# Editing a nanobody against an AP2 domain-containing protein

Target, an AP2 domain-containing protein from unclassified Euryarchaeota: MELGCGMRAMTVKGREYLYVWHYETRDGRRKQMYDYVGPAGDADARRRAGEALEAYTRRAVDEARRRLQASRIAAMAAGR

Starting nanobody (both chains are numbered sequentially): QVQLQESGGGLVQPGGSLRLSCTASESDVIILSMGWYRQISGKERELVARIEKHPPRIDYSDSVKGRFTITRDNTKNTVYLQMNSLKRGDTAVYYCNADRLSPRRTGEIWGQGTQVTVSS

The two are predicted to dock like this:
């Protein structure tokens, strides 16, 4: 199950660039998508990363809850 | 600056074959996925074939399964589309697409497109 989010860094010529990834459904398929949040030394970039991680984590938890509830409903229906 | 360089298009008879290739510039980028789309005249651009890295997956449209094969050379950031048993309905502009990370940027980049014409 492709859920969750995280940080990724890319270093080029001694500079570090930060990205936040999460999963989306694109064309009927789960795909890892990336947002650029800024250079590693930038406090605004760190704040944006924290906000994105929090938001994407809530989204992933909500999706997991929905999938669990759907499975429980299907199991109950199959019993009748 | 990341750019896609496409080659291999042209005119071919029905039943023939063509091989498209597309190379993304290698410096200062991470290529997340690559693929091919096409635009048949009068229709919206549609997926033909794509190689995804996260999660690993190869996708084909139903109209080309069994006839087209996508492959990727990760050492060259290059994707190939082998097109066999071409039909007149495959006539379209074929576009390379890559999803990448580069300094301060992310997202899809598109090639300029290459014409494939299947005609007798």

All structures and outcomes here are computed, not measured by experiment.

## Round 1: R to K at position 57, D to N at position 99, L to S at position 101

Problem: In the starting design, the first baseline, R57 (CDR2) contacts target R29 and R30. In CDR3, D99 salt-bridges target K31, and L101 rests on target Y19 and Y34. Briefly, how do these edits affect predicted binding?

Solution: They impair it greatly, leaving no reliable pose. Losing an acid and a hydrophobic side chain may both matter.

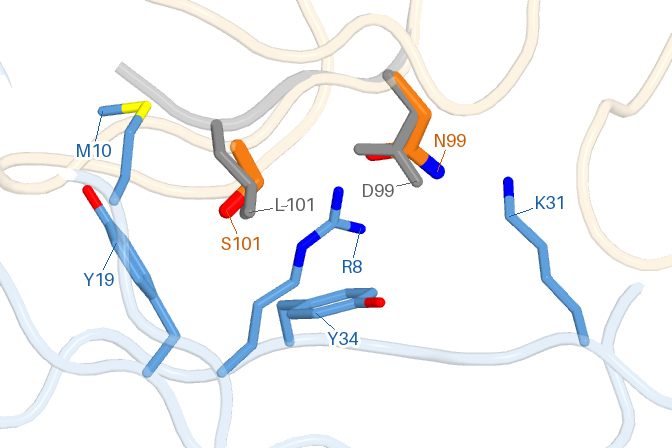
Edits L to S at position 101 and D to N at position 99, overlaid on the baseline pose near target Y19, K31 and Y34 (old side chains gray, new orange, target blue). The close-ups each come from a single predicted structure, whose polar contacts are dashed; a bond that most other predictions lack is treated as absent in the text.

## Round 2: H to Q at position 54, R to A at position 104, E to Y at position 108

Problem: Binder H54 shares a backbone hydrogen bond with target Q32, R104 lies against target Y17 and Y36, and E108 has no steady partner. Is this variant predicted to be less sticky?

Solution: No, about equally sticky, so the baseline stays. Binder Q54 and A104 keep those contacts, A104 adds a backbone hydrogen bond to target Y19, and Y108 only grazes the target. The long arginine seems dispensable.

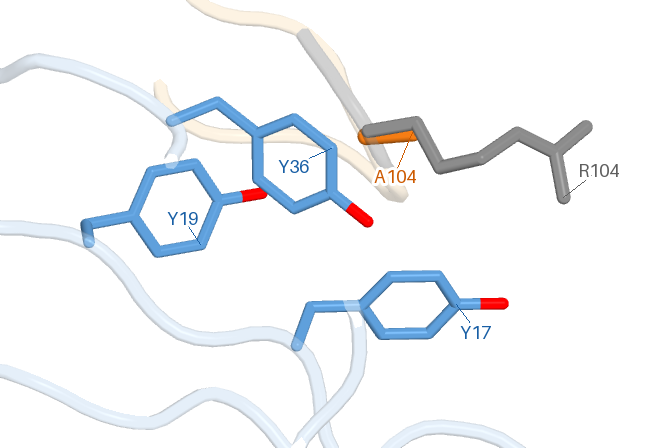
R to A at position 104, with target Y17, Y19 and Y36.

## Round 3: D to S at position 28, S to D at position 33, R to K at position 104

Problem: Binder D28 (CDR1) touches target V12, S33 brushes target K31, and R104 meets target Y17 and Y36. Do these edits compromise predicted binding?

Solution: Yes, severely, with no dependable pose. Since position 104 accepts alanine, the other two edits are likelier suspects.

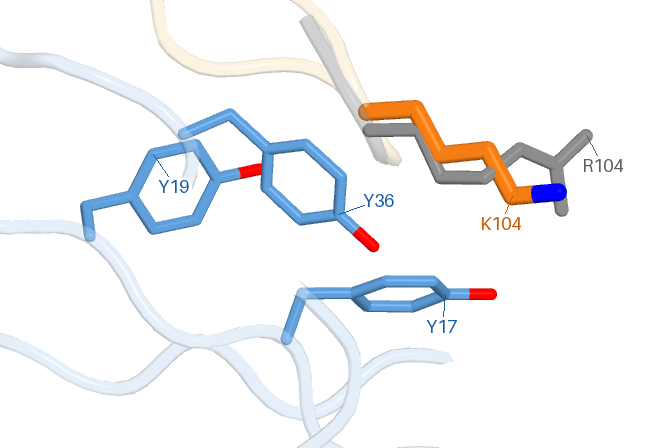
R to K at position 104, with target Y17, Y19 and Y36.

## Round 4: E to T at position 52, P to T at position 103, R to S at position 104

Problem: Binder E52 salt-bridges target K31, P103 nestles against target M10, V12 and Y17, and R104 meets target Y17 and Y36. Predicted gain, loss or no change?

Solution: A large loss, without a credible pose. Threonine may replace proline's rigid, nonpolar ring poorly, though the edits cannot be separated.

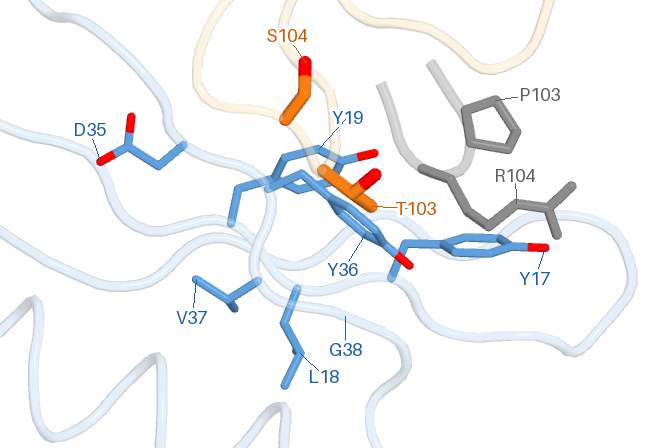
P to T at position 103 and R to S at position 104, overlaid on the baseline pose near target Y17, Y19 and Y36.

## Round 5: R to H at position 57

Problem: Binder R57 lies against like-charged target R29 and hydrogen-bonds to target R30's backbone. Briefly, what happens to predicted binding?

Solution: It is impaired. Binder H57 touches and hydrogen-bonds to target R29, but the R30 bond disappears, as do binder P55's and T106's contacts with target E2 and Y34. In this setting, those losses apparently outweigh any relief from repulsion.

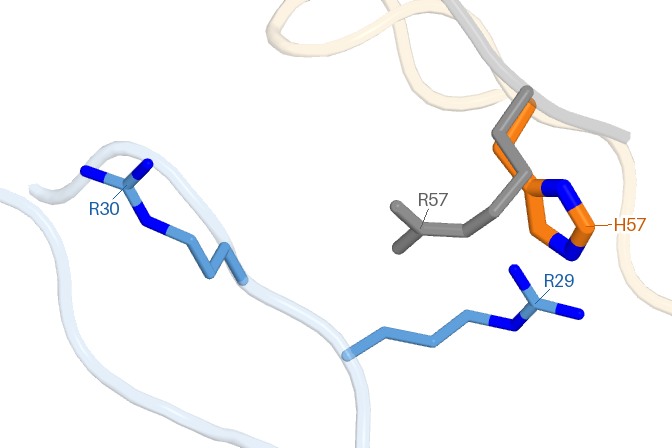
R to H at position 57, with target R29 and R30.

## Round 6: L to R at position 32

Problem: Binder L32 (CDR1) sits against target Y34. Can you tell whether the modelled variant becomes less sticky?

Solution: Yes, far less sticky, with no reliable pose. A long, positive side chain probably suits neither this packing site nor nearby target R8.

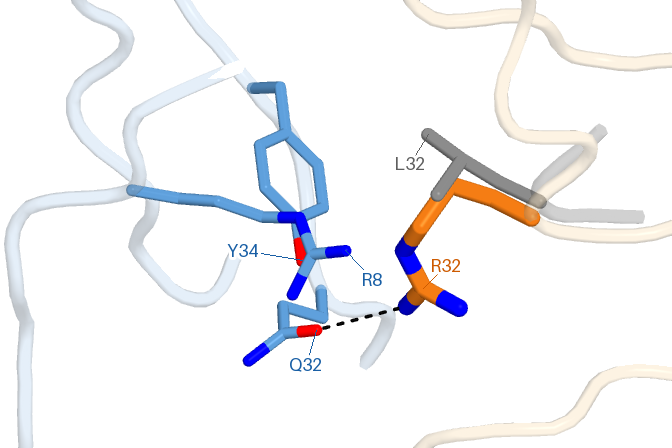
L to R at position 32, with target R8, Q32 and Y34.

## Round 7: T to V at position 106

Problem: Binder T106 (CDR3) touches target Y19, Y34 and D35. Does valine compromise predicted binding?

Solution: No, it roughly matches the baseline and is not kept. Of those contacts, binder V106 retains only target Y34, so the others and the hydroxyl seem to add little.

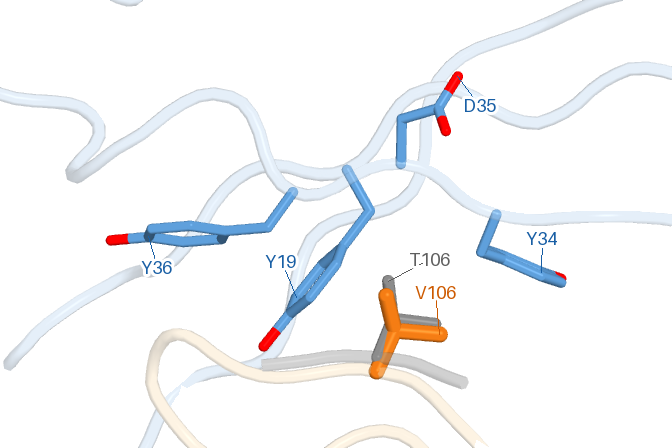
T to V at position 106, with target Y19, Y34 and D35.

## Round 8: L to V at position 32, P to G at position 55, T to I at position 106

Problem: Binder L32 and T106 both touch target Y34, while P55 (CDR2) touches target E2. Gain, loss or no change in the prediction?

Solution: A large loss, and no pose is trustworthy. Glycine might loosen CDR2, but the other edits could contribute.

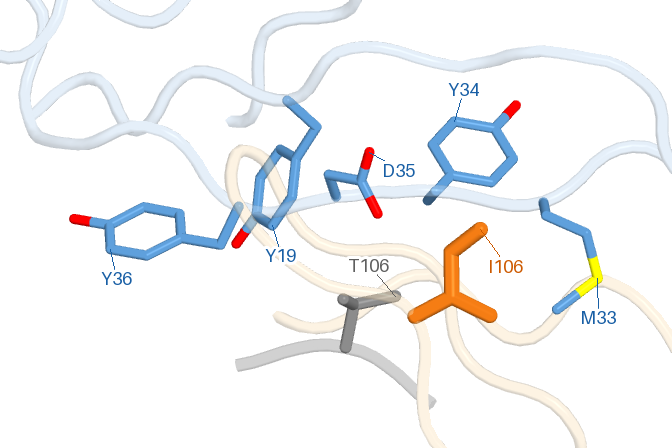
T to I at position 106, overlaid on the baseline pose near target Y19, Y34 and D35.

## Round 9: I to Y at position 30, H to Q at position 54, R to F at position 104

Problem: Binder I30 (CDR1) leans on target R8 and M10, H54 on target Q32, and R104 on target Y17 and Y36. Briefly, what is the expected effect on binding?

Solution: It is badly impaired, with no convincing pose. Glutamine is tolerated in round 2, so suspicion falls on the bulky aromatic rings.

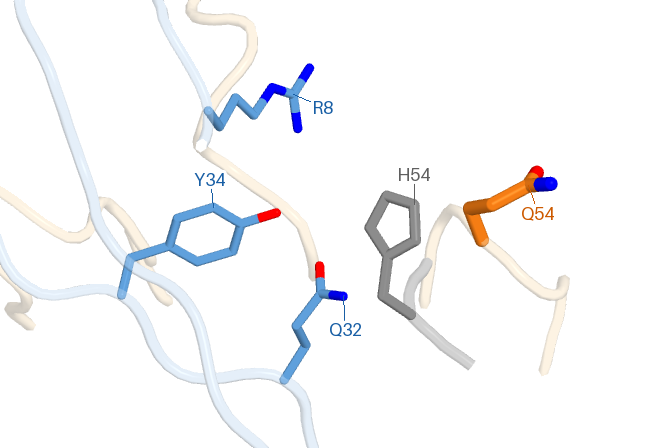
H to Q at position 54, overlaid on the baseline pose near target R8, Q32 and Y34.

## Round 10: I to V at position 30, P to G at position 55, T to P at position 106

Problem: Binder I30 contacts target R8 and M10, P55 target E2, and T106 target Y19, Y34 and D35. Is the variant expected to be less sticky?

Solution: Yes, much less, and its placement is uncertain. Removing one proline and adding another could reshape two loops.

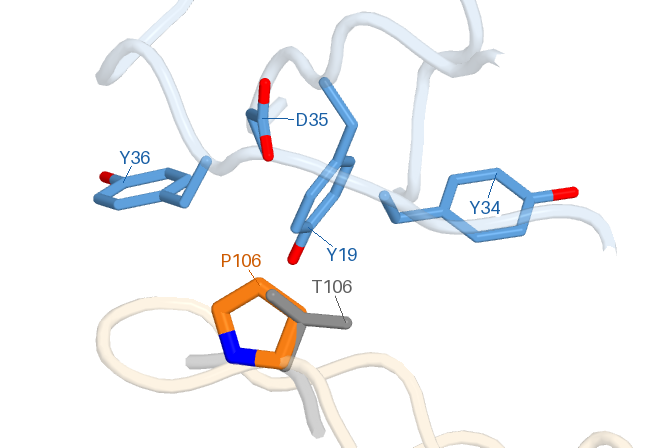
T to P at position 106, with target Y19, Y34 and D35.

## Round 11: P to Y at position 103

Problem: Binder P103 fits against target M10, V12 and Y17. Does tyrosine compromise predicted binding?

Solution: Yes. Binder Y103 reaches only target Y17, and binder R104 and T106 each lose a contact. The compact ring probably fits this hydrophobic patch better.

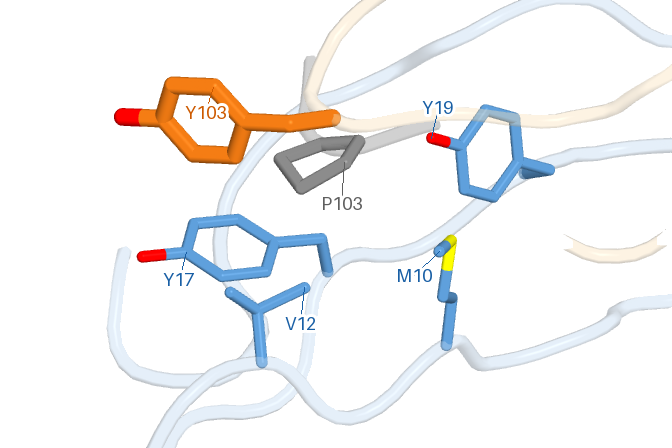
P to Y at position 103, with target M10, V12 and Y17.

## Round 12: I to W at position 30, E to D at position 52, H to L at position 54

Problem: Binder I30 touches target R8 and M10, E52 pairs with target K31, and H54 bonds to target Q32. Predicted gain, loss or no change?

Solution: A large loss, with no dependable pose. Tryptophan may crowd its site, or the shorter acid may fall short of its partner.

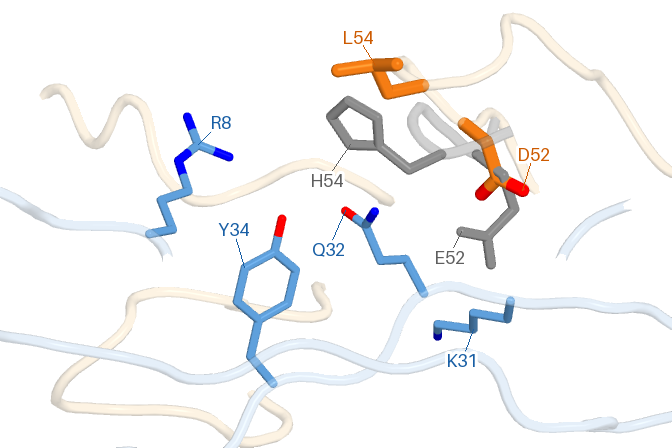
H to L at position 54 and E to D at position 52, overlaid on the baseline pose near target K31 and Q32.

## Round 13: D to E at position 28

Problem: Binder D28 rests on target V12. Briefly, what does this edit do to predicted binding?

Solution: It has little effect, and the baseline stands. Binder E28 keeps that contact and adds a salt bridge to target K13, perhaps too exposed to water to help.

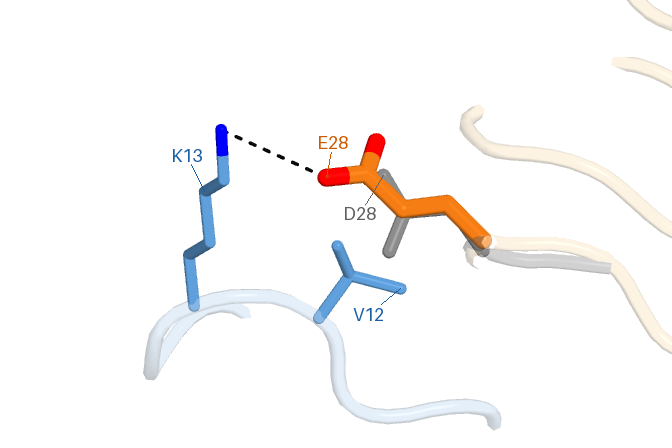
D to E at position 28, with target V12 and K13.

## Round 14: H to T at position 54, R to Q at position 57, T to W at position 106

Problem: Binder H54 bonds to target Q32, R57 to target R30, and T106 touches target Y19, Y34 and D35. Does the modelled binder become less sticky?

Solution: Yes. Binder W106 lies against target K31, M33 and Y34, but T54 and Q57 hardly reach the target, and binder E52 loses its salt bridge. New CDR3 contacts apparently cannot offset the loosened CDR2.

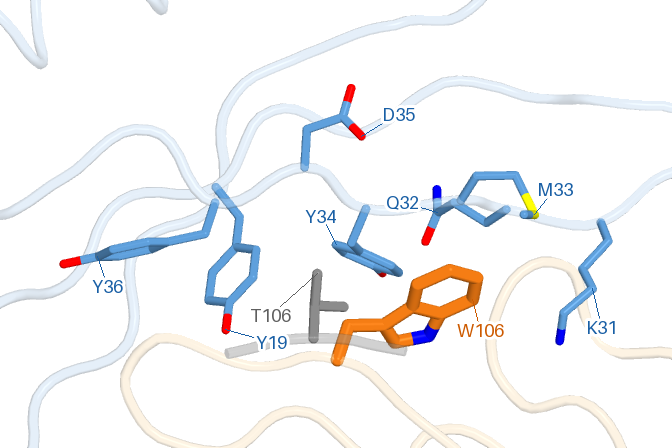
T to W at position 106, with target K31, M33 and Y34.

## Round 15: S to R at position 33

Problem: Binder S33 only grazes target K31. Does arginine compromise predicted binding?

Solution: Yes. Binder R33 hydrogen-bonds to target Q32's backbone but presses a positive charge against target K31. This probably explains why binder E52 and D99 both lose their salt bridges to that lysine.

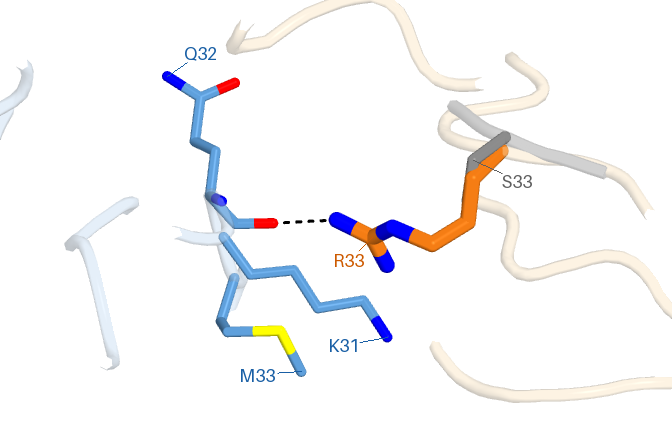
S to R at position 33, with target K31 and Q32.

## Round 16: S to Q at position 33, L to F at position 101, S to M at position 102

Problem: Binder S33 brushes target K31, L101 rests on target Y19 and Y34, and S102's backbone hydrogen-bonds to target Y19. Gain, loss or no change in predicted binding?

Solution: A large loss, leaving no credible pose. All three side chains grow, so crowding somewhere is plausible.

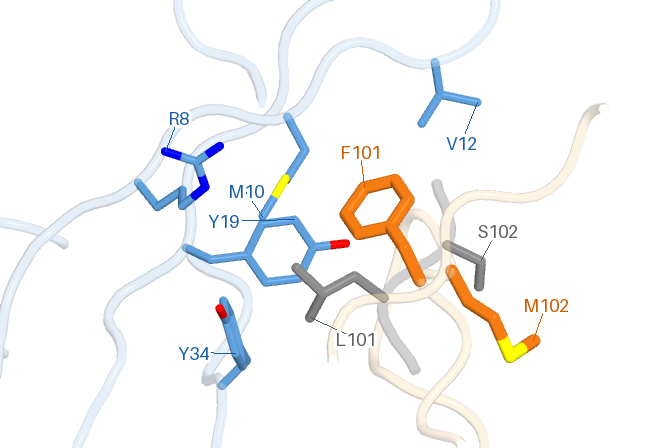
L to F at position 101 and S to M at position 102, with target M10, Y19 and Y34.

## Round 17: L to P at position 32, R to H at position 57, R to G at position 104

Problem: Binder L32 touches target Y34, R57 target R29 and R30, and R104 target Y17 and Y36. Briefly, how does predicted binding respond?

Solution: It improves, and all three edits enter the baseline. Binder P32 still touches target Y34, while H57 and G104 make little or no contact. Binder L47, in the framework, now meets target R29, and R50 meets target K31. Binder E52 trades its salt bridge for a hydrogen bond to target Q32's backbone, and H54 loses its backbone-to-backbone bond.

Shedding two arginines may suit this basic surface. Yet histidine alone is unfavorable in round 5, so the gain belongs to the combination.

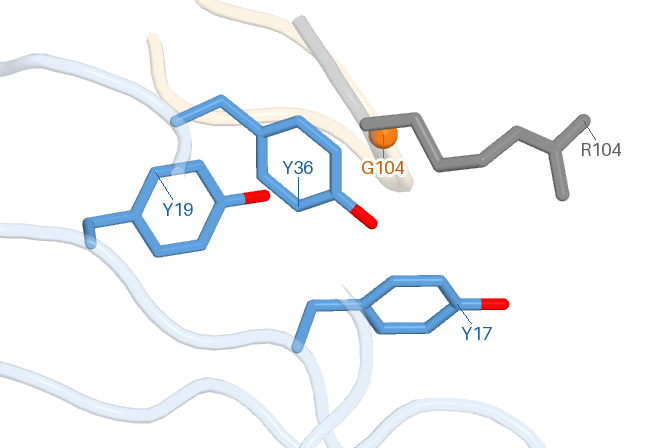
R to G at position 104, with target Y17, Y19 and Y36.

## Round 18: D to N at position 28, R to K at position 50, D to E at position 59

Problem: Binder D28 touches target V12. In CDR2, R50 lies against target K31, and D59 salt-bridges target R29. Is this variant predicted to be less sticky than the new baseline?

Solution: Yes, far less, with no reliable pose. The edits look mild, but exact reach and charge may matter here.

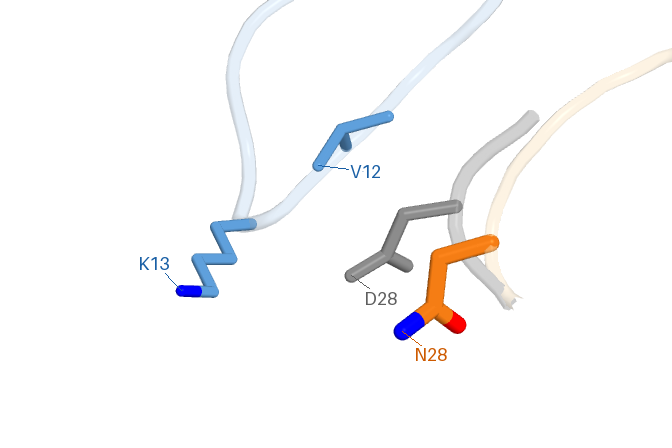
D to N at position 28, overlaid on the baseline pose near target V12 and K13.

## Round 19: S to L at position 102

Problem: Binder S102 hydrogen-bonds to target Y19 through its backbone. Does leucine compromise predicted binding?

Solution: No, it is an improvement and is kept. The backbone bond persists, and binder K53 no longer sits close to like-charged target R8. That may help, but leucine's own contacts do not explain the gain.

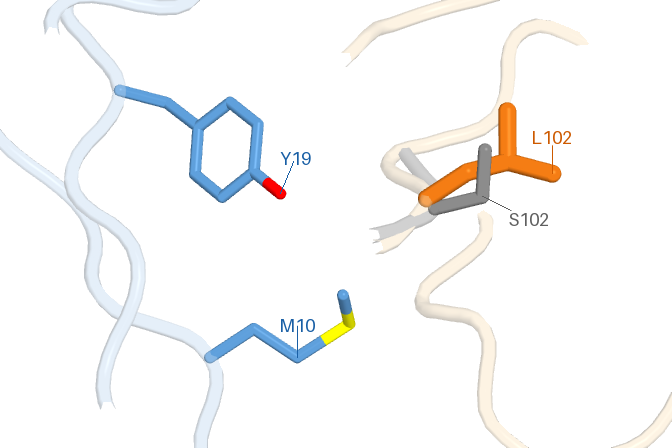
S to L at position 102, with target M10 and Y19.

## The final design

The best design carries L to P at position 32, R to H at position 57, S to L at position 102 and R to G at position 104. It is predicted to bind far better than the start, with moderate confidence in the interface.

Final sequence: QVQLQESGGGLVQPGGSLRLSCTASESDVIIPSMGWYRQISGKERELVARIEKHPPHIDYSDSVKGRFTITRDNTKNTVYLQMNSLKRGDTAVYYCNADRLLPGRTGEIWGQGTQVTVSS

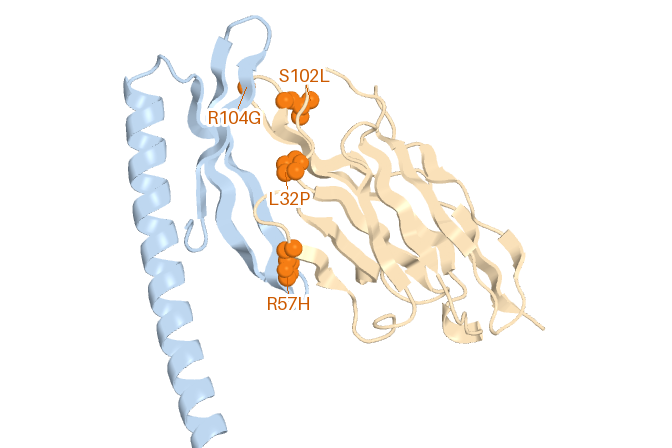
The final complex, with the target pale blue, the binder pale orange and the changed side chains as orange spheres.

## What the target wants

The predictions favor compact, nonpolar side chains on the target's strands: binder P103 against target M10, V12 and Y17, I30 against target M10, and P32 against target Y34. Binder L101 and T106 cover target Y19 and Y34. Position 102 bonds to target Y19 through its backbone and favors leucine over serine, while position 104 can be small.

They also favor acids facing the target's basic residues, with binder D59 at target R29 and D99 at target K31, and hydrogen bonds from binder E52 and H54 to target Q32.

They disfavor arginine at binder positions 32 and 33, tyrosine at 103, and histidine at 57 as a lone edit. An extra salt bridge or hydrogen bond does not by itself ensure a predicted gain.